Biochemist: What is the target, and where does our antibody Fv sit on it? Here are the sequences.

Target: MEKIEFIKQFKNRTKKLSVDIILMYNTLKKTEATKVIGYQIIKSATSTAANYRASCISRSKKEFYSKISITVEEADETVFWLEILRDSELASRKIIDPLLKEAEEIVKVVSKARKNTSFD

Starting design: VH: EVQLVQSGAEVKKPGESLKISCKGSGYTFTDYMIGWVRQMPGKGLEWMGDIYIGYNIKTYSEKFKVQVTISADKSISTAYLQWSSLKASDTAMYYCARTKLGRFIDLVIIMDYWGQGTLVTVSS VL: DIVMTQTPLSLSVTPGQPASISCRSSQSLVDNLGNTNLHWYLQKPGQSPQLLIYKVSNRFSGVPDRFSGSGSGTDFTLKISRVEAEDVGVYYCSQSDVDSATFGQGTKVEIK

Here is the predicted structure of the unmutated complex.
């Protein structure tokens, strides 16, 4: 029950980050730069959520490791694009820093899940 | 139930330092921004800057950027406005105000609750 | 910087009569979501400012319905349908985004 509840909550957490990133993109002035970054960050954030969900229904430890590895990569890419938005000043830090903190925490959780996965 | 209580009136001389405070209660202090607004005698309102408490993000009006420092102590739910060297032209009423909060897409500066003000008098 | 210009700067009103205050911005206040970030504050004599109307026409909690806001783009109006003695004070329009705010010069409303 405790593990099952954590998984349910974490699925919702990654989905919420994806939605919040889409809402953040809608606040940005639309330029060639923000359109390129917006495409990339929405893709990586939604892929993080989708691949985490896929990992939760995997049939083997090897399959789980594969799916969670993609999740780690996509979550880390989401962190990168948030940093780009912050450092380029294309979005206010008051909007970006909460998202960045959440994305970094998601990276830590999924990295630990991958690290703790053992196969034989 | 939301209250912002500011420190008392100050009488200072030019060149002195000063730190005034704004204590928030009745809400989760770290979820909000606290802004500072100057009102010179007989004049209108001027936004000076604010602090997003939970993230320690400080934003200043260009006019006040090098004149004041905004800070907070989360452990006592208190925001601060600080001068290193006061000028006579700093004589004014200073208000703190909380920004009305929604989700982050509603995060624009709309000051819903205000402190009672701190009168700062700087004279030779 | 966005300049906010209020007219008139002073207004003397007979009790029970309507009042209208104009606010003009030096550039459009419409943001990328289509929201218009124009707000109104009232400072009664000897008191701190209080929020009256936010985002053009939304009355803040506890504000009487005799106050209404309207306008678009760069031109905005606060109307008081029937001025009461408690409505005396200085009215400020304000524009903001997430990182800045500016105020108009204020309009002093008095009862004659």
């Amino acid at each position: 029950m405790e593990k099952i509840e954590f998984i349910k909550q974490f699925k919702n957490r990654t989905k919420k980050l994806s939605v919040d990133i889409i809402l953040m993109y809608n606040t940005l002035k639309k330029t060639e730069a923000t359109k390129v970054i917006g495409y990339q960050i929405i893709k990586s954030a939604t892929s993080t959520a989708a691949n985490y969900r896929a990992s939760c229904i995997s049939r083997s430890k090897k399959e789980f490791y594969s799916k969670i590895s993609i999740t780690v990569e996509e979550a880390d890419e989401t962190v990168f694009w948030l940093e780009i938005l912050r450092d380029s000043e294309l979005a206010s830090r008051k909007i970006i820093d909460p998202l960045l903190k959440e994305a970094e925490e998601i990276v830590k959780v999924v990295s630990k899940a991958r690290k703790n996965t053992s196969f034989d | 139930e939301v209250q912002l209580v500011q420190s008392g009136a100050e009488v200072k001389k030019p060149g002195e330092s000063l730190k005034i405070s704004c204590k928030g209660s009745g809400y989760t202090f770290t979820d909000y921004m606290i802004g500072w607004v100057r009102q010179m005698p007989g004049k209108g309102l001027e936004w000076m800057g604010d602090i997003y408490i939970g993230y320690n993000i400080k934003t200043y009006s260009e006019k006040f950027k090098v004149q004041v420092t905004i800070s907070a102590d989360k452990s006592i739910s208190t925001a601060y406005l600080q001068w290193s060297s006061l000028k006579a032209s700093d004589t004014a009423m200073y208000y703190c105000a909380r920004t009305k909060l929604g989700r982050f897409i509603d995060l624009v500066i709309i000051m819903d609750y205000w402190g009672q003000g701190t009168l700062v008098t700087v004279s030779s | 910087d966005i300049v906010m210009t209020q007219t008139p700067l002073s207004l003397s009103v007979t009790p029970g009569q309507p009042a209208s205050i104009s606010c003009r911005s030096s550039q459009s206040l419409v943001d990328n979501l289509g929201n218009t970030n124009l707000h109104w504050y009232l400072q009664k004599p000897g008191q701190s400012p209080q929020l009256l109307i936010y985002k053009v026409s939304n009355r803040f909690s506890g504000v009487p319905d005799r106050f209404s806001g309207s306008g678009s783009g760069t031109d905005f109006t606060l109307k008081i349908s029937r001025v009461e003695a408690e409505d005396v004070g200085v009215y400020y329009c304000s524009q903001s985004d997430v990182d800045s705010a500016t105020f108009g010069q204020g309009t002093k409303v008095e009862i004659k």

Structural biologist: It is a four helix bundle protein from Bacteroidota. The site spans two mostly helical stretches, Lys16 to Lys29 and Ser92 to Lys101. H: and L: mark the antibody's heavy and light chains, target residues have no prefix, and numbering is sequential along each chain. At the start, Lys94 forms salt bridges with H:Asp50 and L:Asp99, while CDR-H3 and CDR-L1 cover the region around Leu23 and Thr27. All structures and effects on binding here are computed, not measured.

Biochemist: What does L:leucine 33 to threonine do?

Structural biologist: It ranks better and becomes the best design so far. In CDR-L1, leucine touches Asn26 and Thr27, whereas threonine touches only Thr27. L:Val98 gains contact with Ser92, and L:Asn32 loses its hydrogen bond to the Leu28 backbone. These changes don't clearly explain the gain.

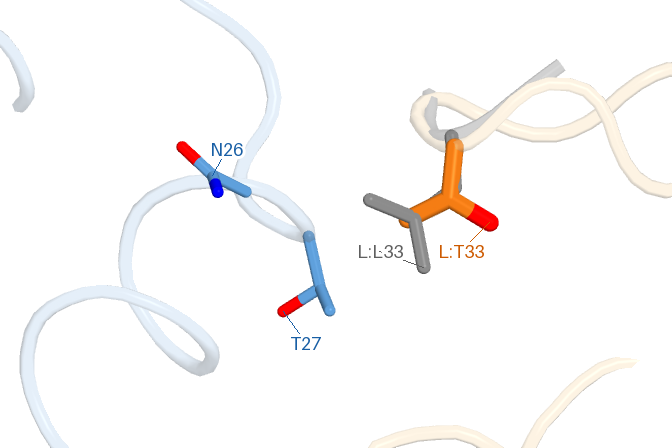
L:leucine 33 to threonine beside Asn26 and Thr27, with the old side chain gray, the new one orange and target residues blue. Dashes in these pictures mark polar contacts in a single prediction; the description keeps to bonds found in a majority of the models.

Biochemist: How about H:tyrosine 55 to alanine, H:isoleucine 57 to leucine, H:phenylalanine 104 to leucine and L:asparagine 32 to glycine?

Structural biologist: That variant ranks far worse and is dropped. The original residues touch Asp97 and Pro98 from CDR-H2, Asp20 and Leu99 from CDR-H3, and Thr27 from CDR-L1. The variant cannot be placed reliably, so its contacts are unknown. Trimming several loops may remove too much support, but no single substitution can be blamed.

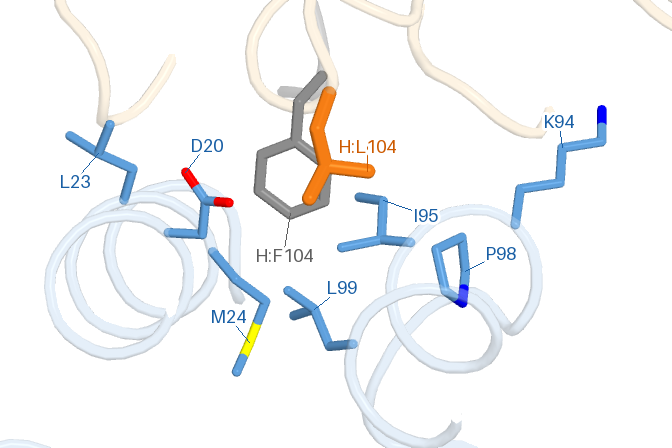
H:phenylalanine 104 to leucine, with Asp20, Leu23, Met24, Ile95 and Leu99.

Biochemist: And H:phenylalanine 104 to proline, H:isoleucine 105 to asparagine, H:leucine 107 to methionine and L:threonine 33 to leucine?

Structural biologist: The modelled interface improves, and all four carry forward. In CDR-H3, H:Pro104 keeps phenylalanine's contacts with Asp20 and Leu99 and adds Leu23 and Met24. H:Asn105 retains Leu23 but leaves Thr27. H:Met107 rests against Lys94 and Ile95, where leucine only grazed Lys94, and the restored L:Leu33 regains Asn26.

Nearby, H:Thr59 hydrogen bonds to Lys94, and H:Arg103 forms a salt bridge with Asp20, though it also nears the positive Lys16. Compact, rigid proline may settle the loop onto the hydrophobic patch, but the credit belongs to the set.

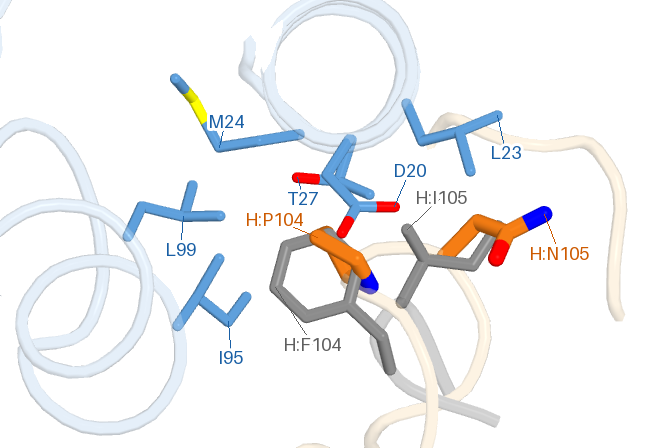
H:phenylalanine 104 to proline and H:isoleucine 105 to asparagine, with Asp20, Leu23, Met24, Thr27 and Leu99.

Biochemist: What happens with H:isoleucine 57 to histidine and L:asparagine 32 to arginine?

Structural biologist: Computed binding goes down, so neither stays. H:His57 keeps Arg93 and Lys94 but loses Asp97, and the hydrogen bond from H:Thr59 disappears. L:Arg32 still bonds to the Thr27 backbone but now lies against Leu28 and Lys29. Either the lost contacts or a positive charge beside Lys29 could be responsible.

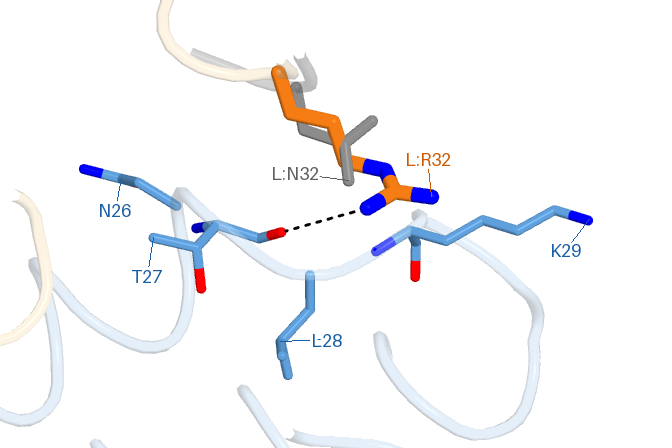
L:asparagine 32 to arginine, with Thr27, Leu28 and Lys29.

Biochemist: What about H:methionine 33 to valine with H:methionine 111 to leucine?

Structural biologist: The pair is predicted to be helpful and joins the best design so far. H:Val33 in CDR-H1 touches Lys94, as methionine did, while neither residue at H:111 in CDR-H3 has a lasting target contact. L:Val98 regains Ser92, and H:Thr59 loses its bond to Lys94. Less flexible side chains might steady the loops, though the contacts leave the cause open.

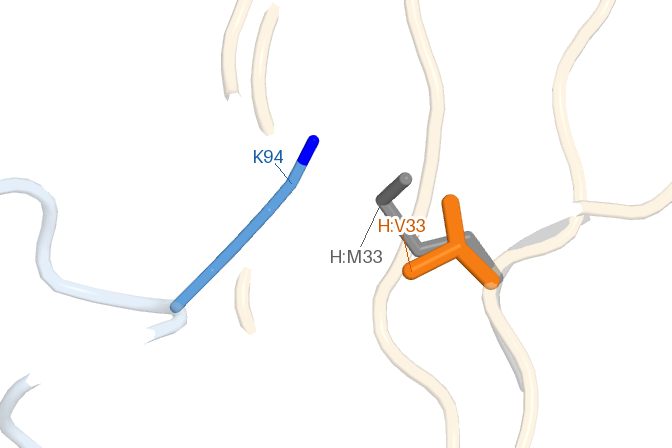
H:methionine 33 to valine, with Lys94.

Biochemist: And L:asparagine 32 to aspartate with L:leucine 33 to isoleucine?

Structural biologist: The variant ranks about the same and is not adopted. L:Asp32 still touches Thr27 without the backbone hydrogen bond, and L:Ile33 covers Asn26 and Thr27 as leucine does. That bond seems dispensable here, with similar shapes in place.

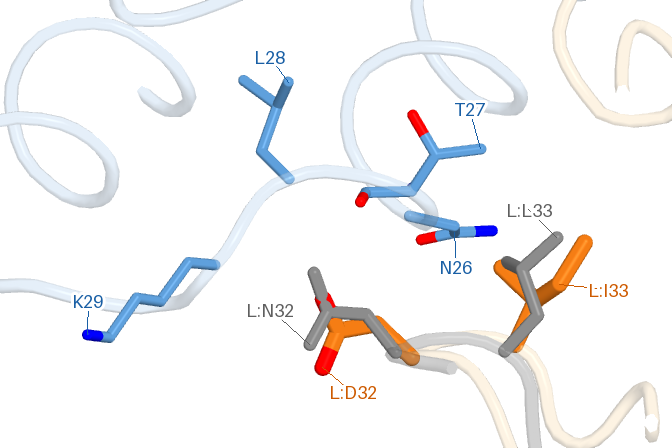
L:asparagine 32 to aspartate and L:leucine 33 to isoleucine, with Asn26 through Lys29.

Biochemist: How do H:isoleucine 57 to tyrosine and H:threonine 59 to tyrosine fare?

Structural biologist: They are predicted to be harmless, but bring no gain and are left out. H:Tyr57 keeps only Asp97. H:Tyr59, replacing a threonine that hardly reaches Lys94, takes over Arg93 and Lys94 and hydrogen bonds to Asp97. H:Tyr52 gains a bond to the Lys94 backbone, but H:Tyr55 leaves Asp97 and L:Asp99 loses its salt bridge. Gains and losses plausibly cancel.

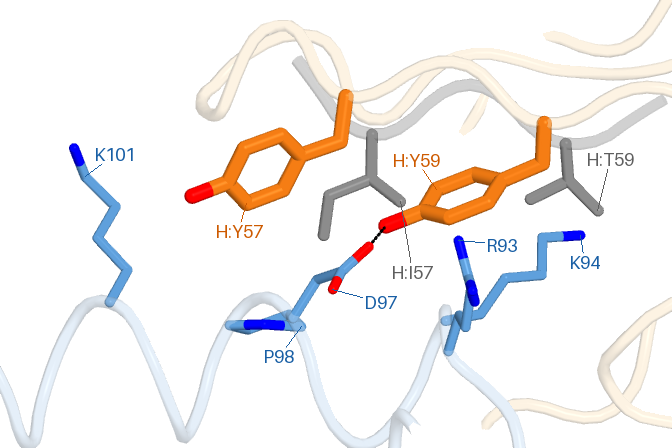
H:isoleucine 57 to tyrosine and H:threonine 59 to tyrosine near Arg93, Lys94 and Asp97, with the old binder laid onto the new pose.

Biochemist: What does H:proline 104 to arginine do?

Structural biologist: By the model, that variant is far less likely to bind, so proline stays. Of proline's partners, Asp20, Leu23, Met24 and Leu99, arginine keeps only Leu23. H:Tyr52 also loses Pro98, and H:Tyr55 loses Lys101. A long, charged side chain probably fits this largely hydrophobic patch poorly and disturbs the wider interface.

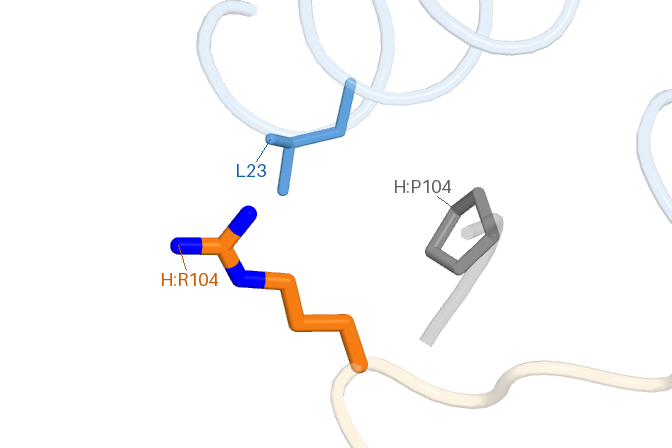
H:proline 104 to arginine near Leu23, with the old binder laid onto the new pose.

Biochemist: And H:tyrosine 55 to phenylalanine with L:aspartate 97 to serine?

Structural biologist: Computed binding is essentially unchanged, and neither is kept. Both rings at H:55 lie against Asp97, Pro98 and Lys101, suggesting that the hydroxyl adds little. Position L:97 in CDR-L3 makes no consistent target contact either way.

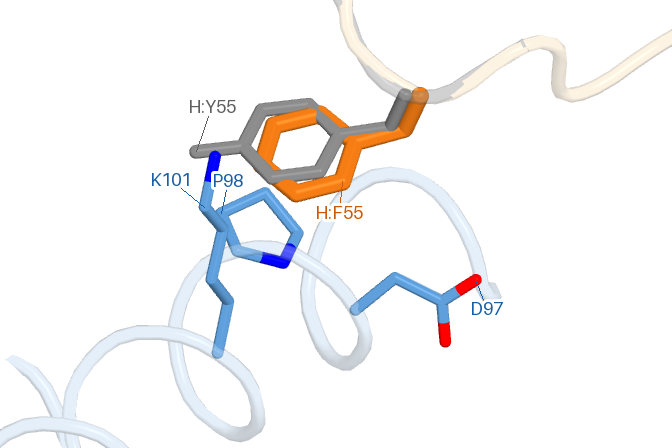
H:tyrosine 55 to phenylalanine, with Asp97, Pro98 and Lys101.

Biochemist: What about H:asparagine 105 to leucine and H:isoleucine 109 to asparagine?

Structural biologist: The modelled interface deteriorates sharply, and both are discarded. H:105 still touches Leu23 and H:109 still only brushes Lys94, but H:Pro104 loses Asp20 and Leu23. This suggests a change in the shape of CDR-H3, which either substitution might cause.

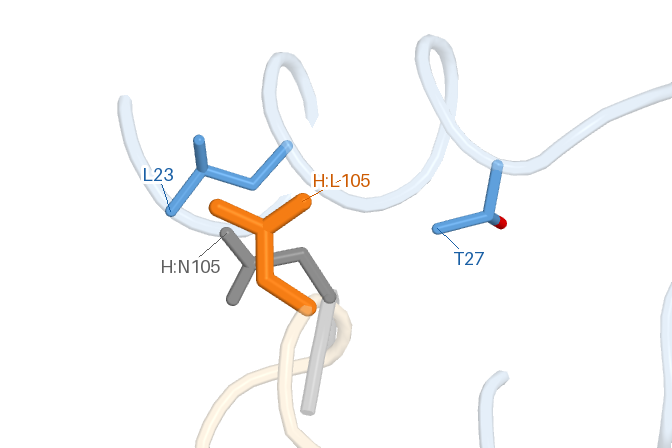
H:asparagine 105 to leucine, with Leu23 and Thr27.

Biochemist: How about H:arginine 103 to lysine with H:proline 104 to phenylalanine?

Structural biologist: It ranks worse, so the best design so far stands. Lysine has no stable contact, giving up arginine's salt bridge to Asp20 and its contact with Leu23. Phenylalanine trades Leu23 for Ile95, and H:Tyr52 loses Pro98. A looser hold on Asp20 and Leu23 may outweigh any relief from repulsion by Lys16.

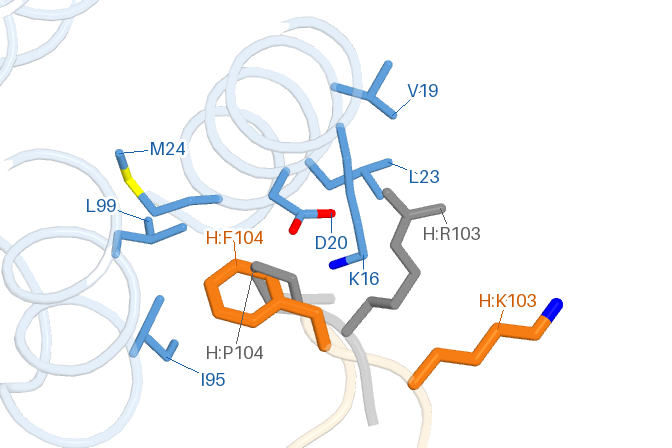
H:arginine 103 to lysine and H:proline 104 to phenylalanine, with Lys16, Asp20, Leu23, Met24 and Ile95.

Biochemist: And L:asparagine 32 to arginine with L:aspartate 99 to tyrosine?

Structural biologist: Together they are predicted to be very harmful and are dropped. L:Arg32 again keeps the Thr27 backbone bond and meets Leu28 and Lys29. In CDR-L3, L:Tyr99 touches Ser92 and bonds to its backbone, but cannot replace aspartate's salt bridge with Lys94. Both make the antibody more positive near target lysines, which may explain the loss.

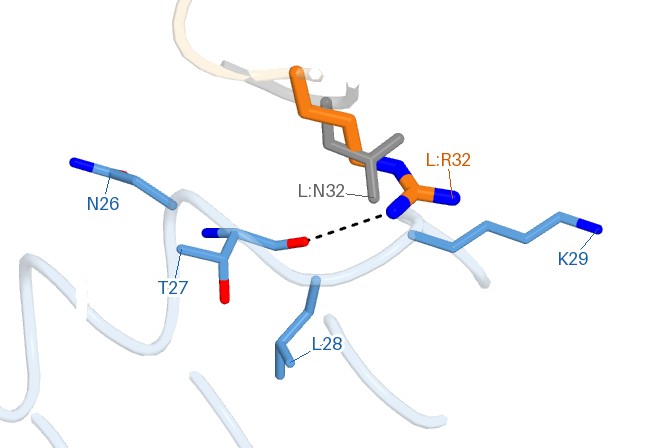
L:asparagine 32 to arginine, with Asn26 through Lys29.

Biochemist: What does L:aspartate 99 to serine do?

Structural biologist: Computed binding goes down, so aspartate stays. The short, neutral serine scarcely reaches Ser92 or Lys94, losing both the hydrogen bond and the salt bridge, and L:Val98 slips off Ser92. Those interactions appear to matter when nothing compensates, as the new CDR-H2 contacts may in the double tyrosine variant.

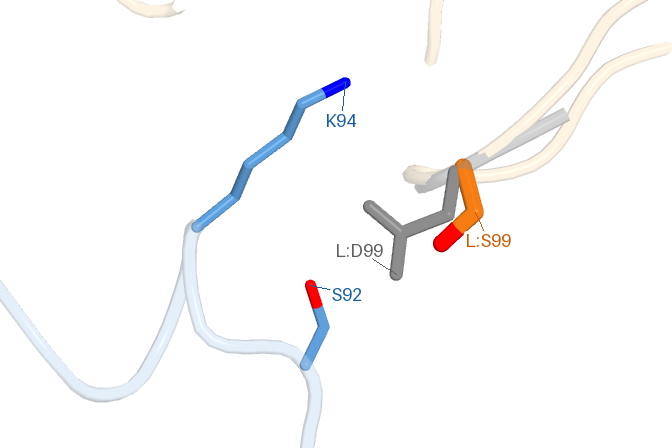
L:aspartate 99 to serine, with Ser92 and Lys94.

Biochemist: And H:proline 104 to lysine with H:methionine 107 to tyrosine?

Structural biologist: That variant ranks worse and is set aside. H:Lys104 holds none of proline's contacts, and H:Asn105 loses Leu23. H:Tyr107 keeps Ile95 but leaves Lys94, which H:Leu101 now touches. As with arginine, a charge at H:104 seems a poor fit, although the tyrosine may contribute.

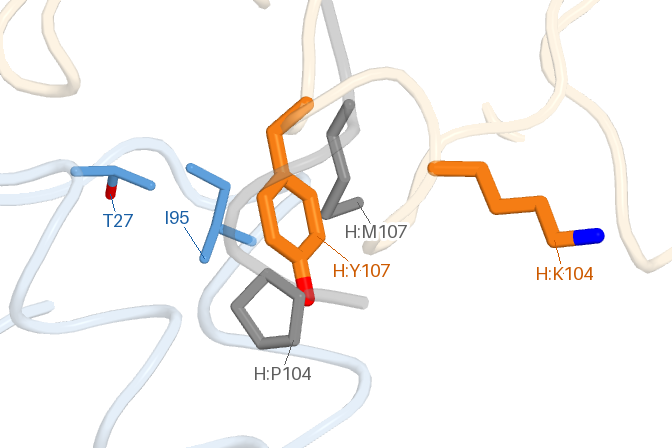
H:proline 104 to lysine and H:methionine 107 to tyrosine near Thr27 and Ile95, with the old binder laid onto the new pose.

Biochemist: Which design is best overall?

Structural biologist: The one with H:Val33, H:Pro104, H:Asn105, H:Met107, H:Leu111 and the original light chain. It ranks far better than the start, and its interface is predicted with confidence.

Final design: VH: EVQLVQSGAEVKKPGESLKISCKGSGYTFTDYVIGWVRQMPGKGLEWMGDIYIGYNIKTYSEKFKVQVTISADKSISTAYLQWSSLKASDTAMYYCARTKLGRPNDMVIILDYWGQGTLVTVSS VL: DIVMTQTPLSLSVTPGQPASISCRSSQSLVDNLGNTNLHWYLQKPGQSPQLLIYKVSNRFSGVPDRFSGSGSGTDFTLKISRVEAEDVGVYYCSQSDVDSATFGQGTKVEIK

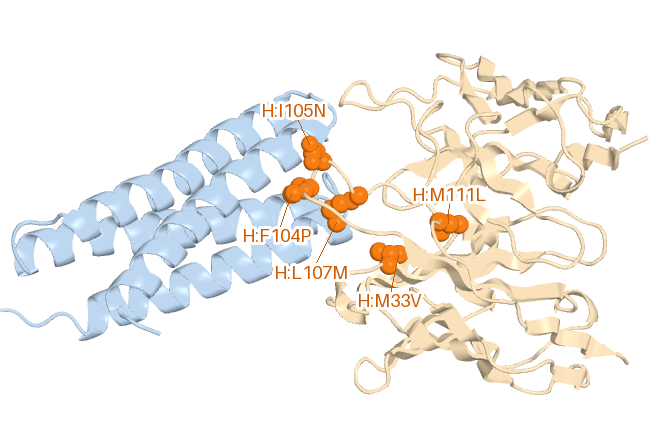
The final complex, with the target pale blue, the binder pale orange and side chains that differ from the start as orange spheres.

Biochemist: So what does this target want from a binder?

Structural biologist: The predictions favor surrounding Lys94 with the acidic H:Asp50 and L:Asp99, plus nonpolar or aromatic side chains at H:33, H:52, H:57, H:107 and L:98. They also favor compact H:Pro104 against Leu23, Met24 and Leu99, with H:Arg103 pairing with Asp20. Either tyrosine or phenylalanine at H:55 covers Pro98, and moderately sized residues at L:32 and L:33 suit the edge at Thr27.

They argue against long, positive side chains at H:104 and against removing the acid at L:99. Arginine at L:32 and changes to H:Asn105 and H:Ile109 also look risky, though that evidence comes only from combined substitutions.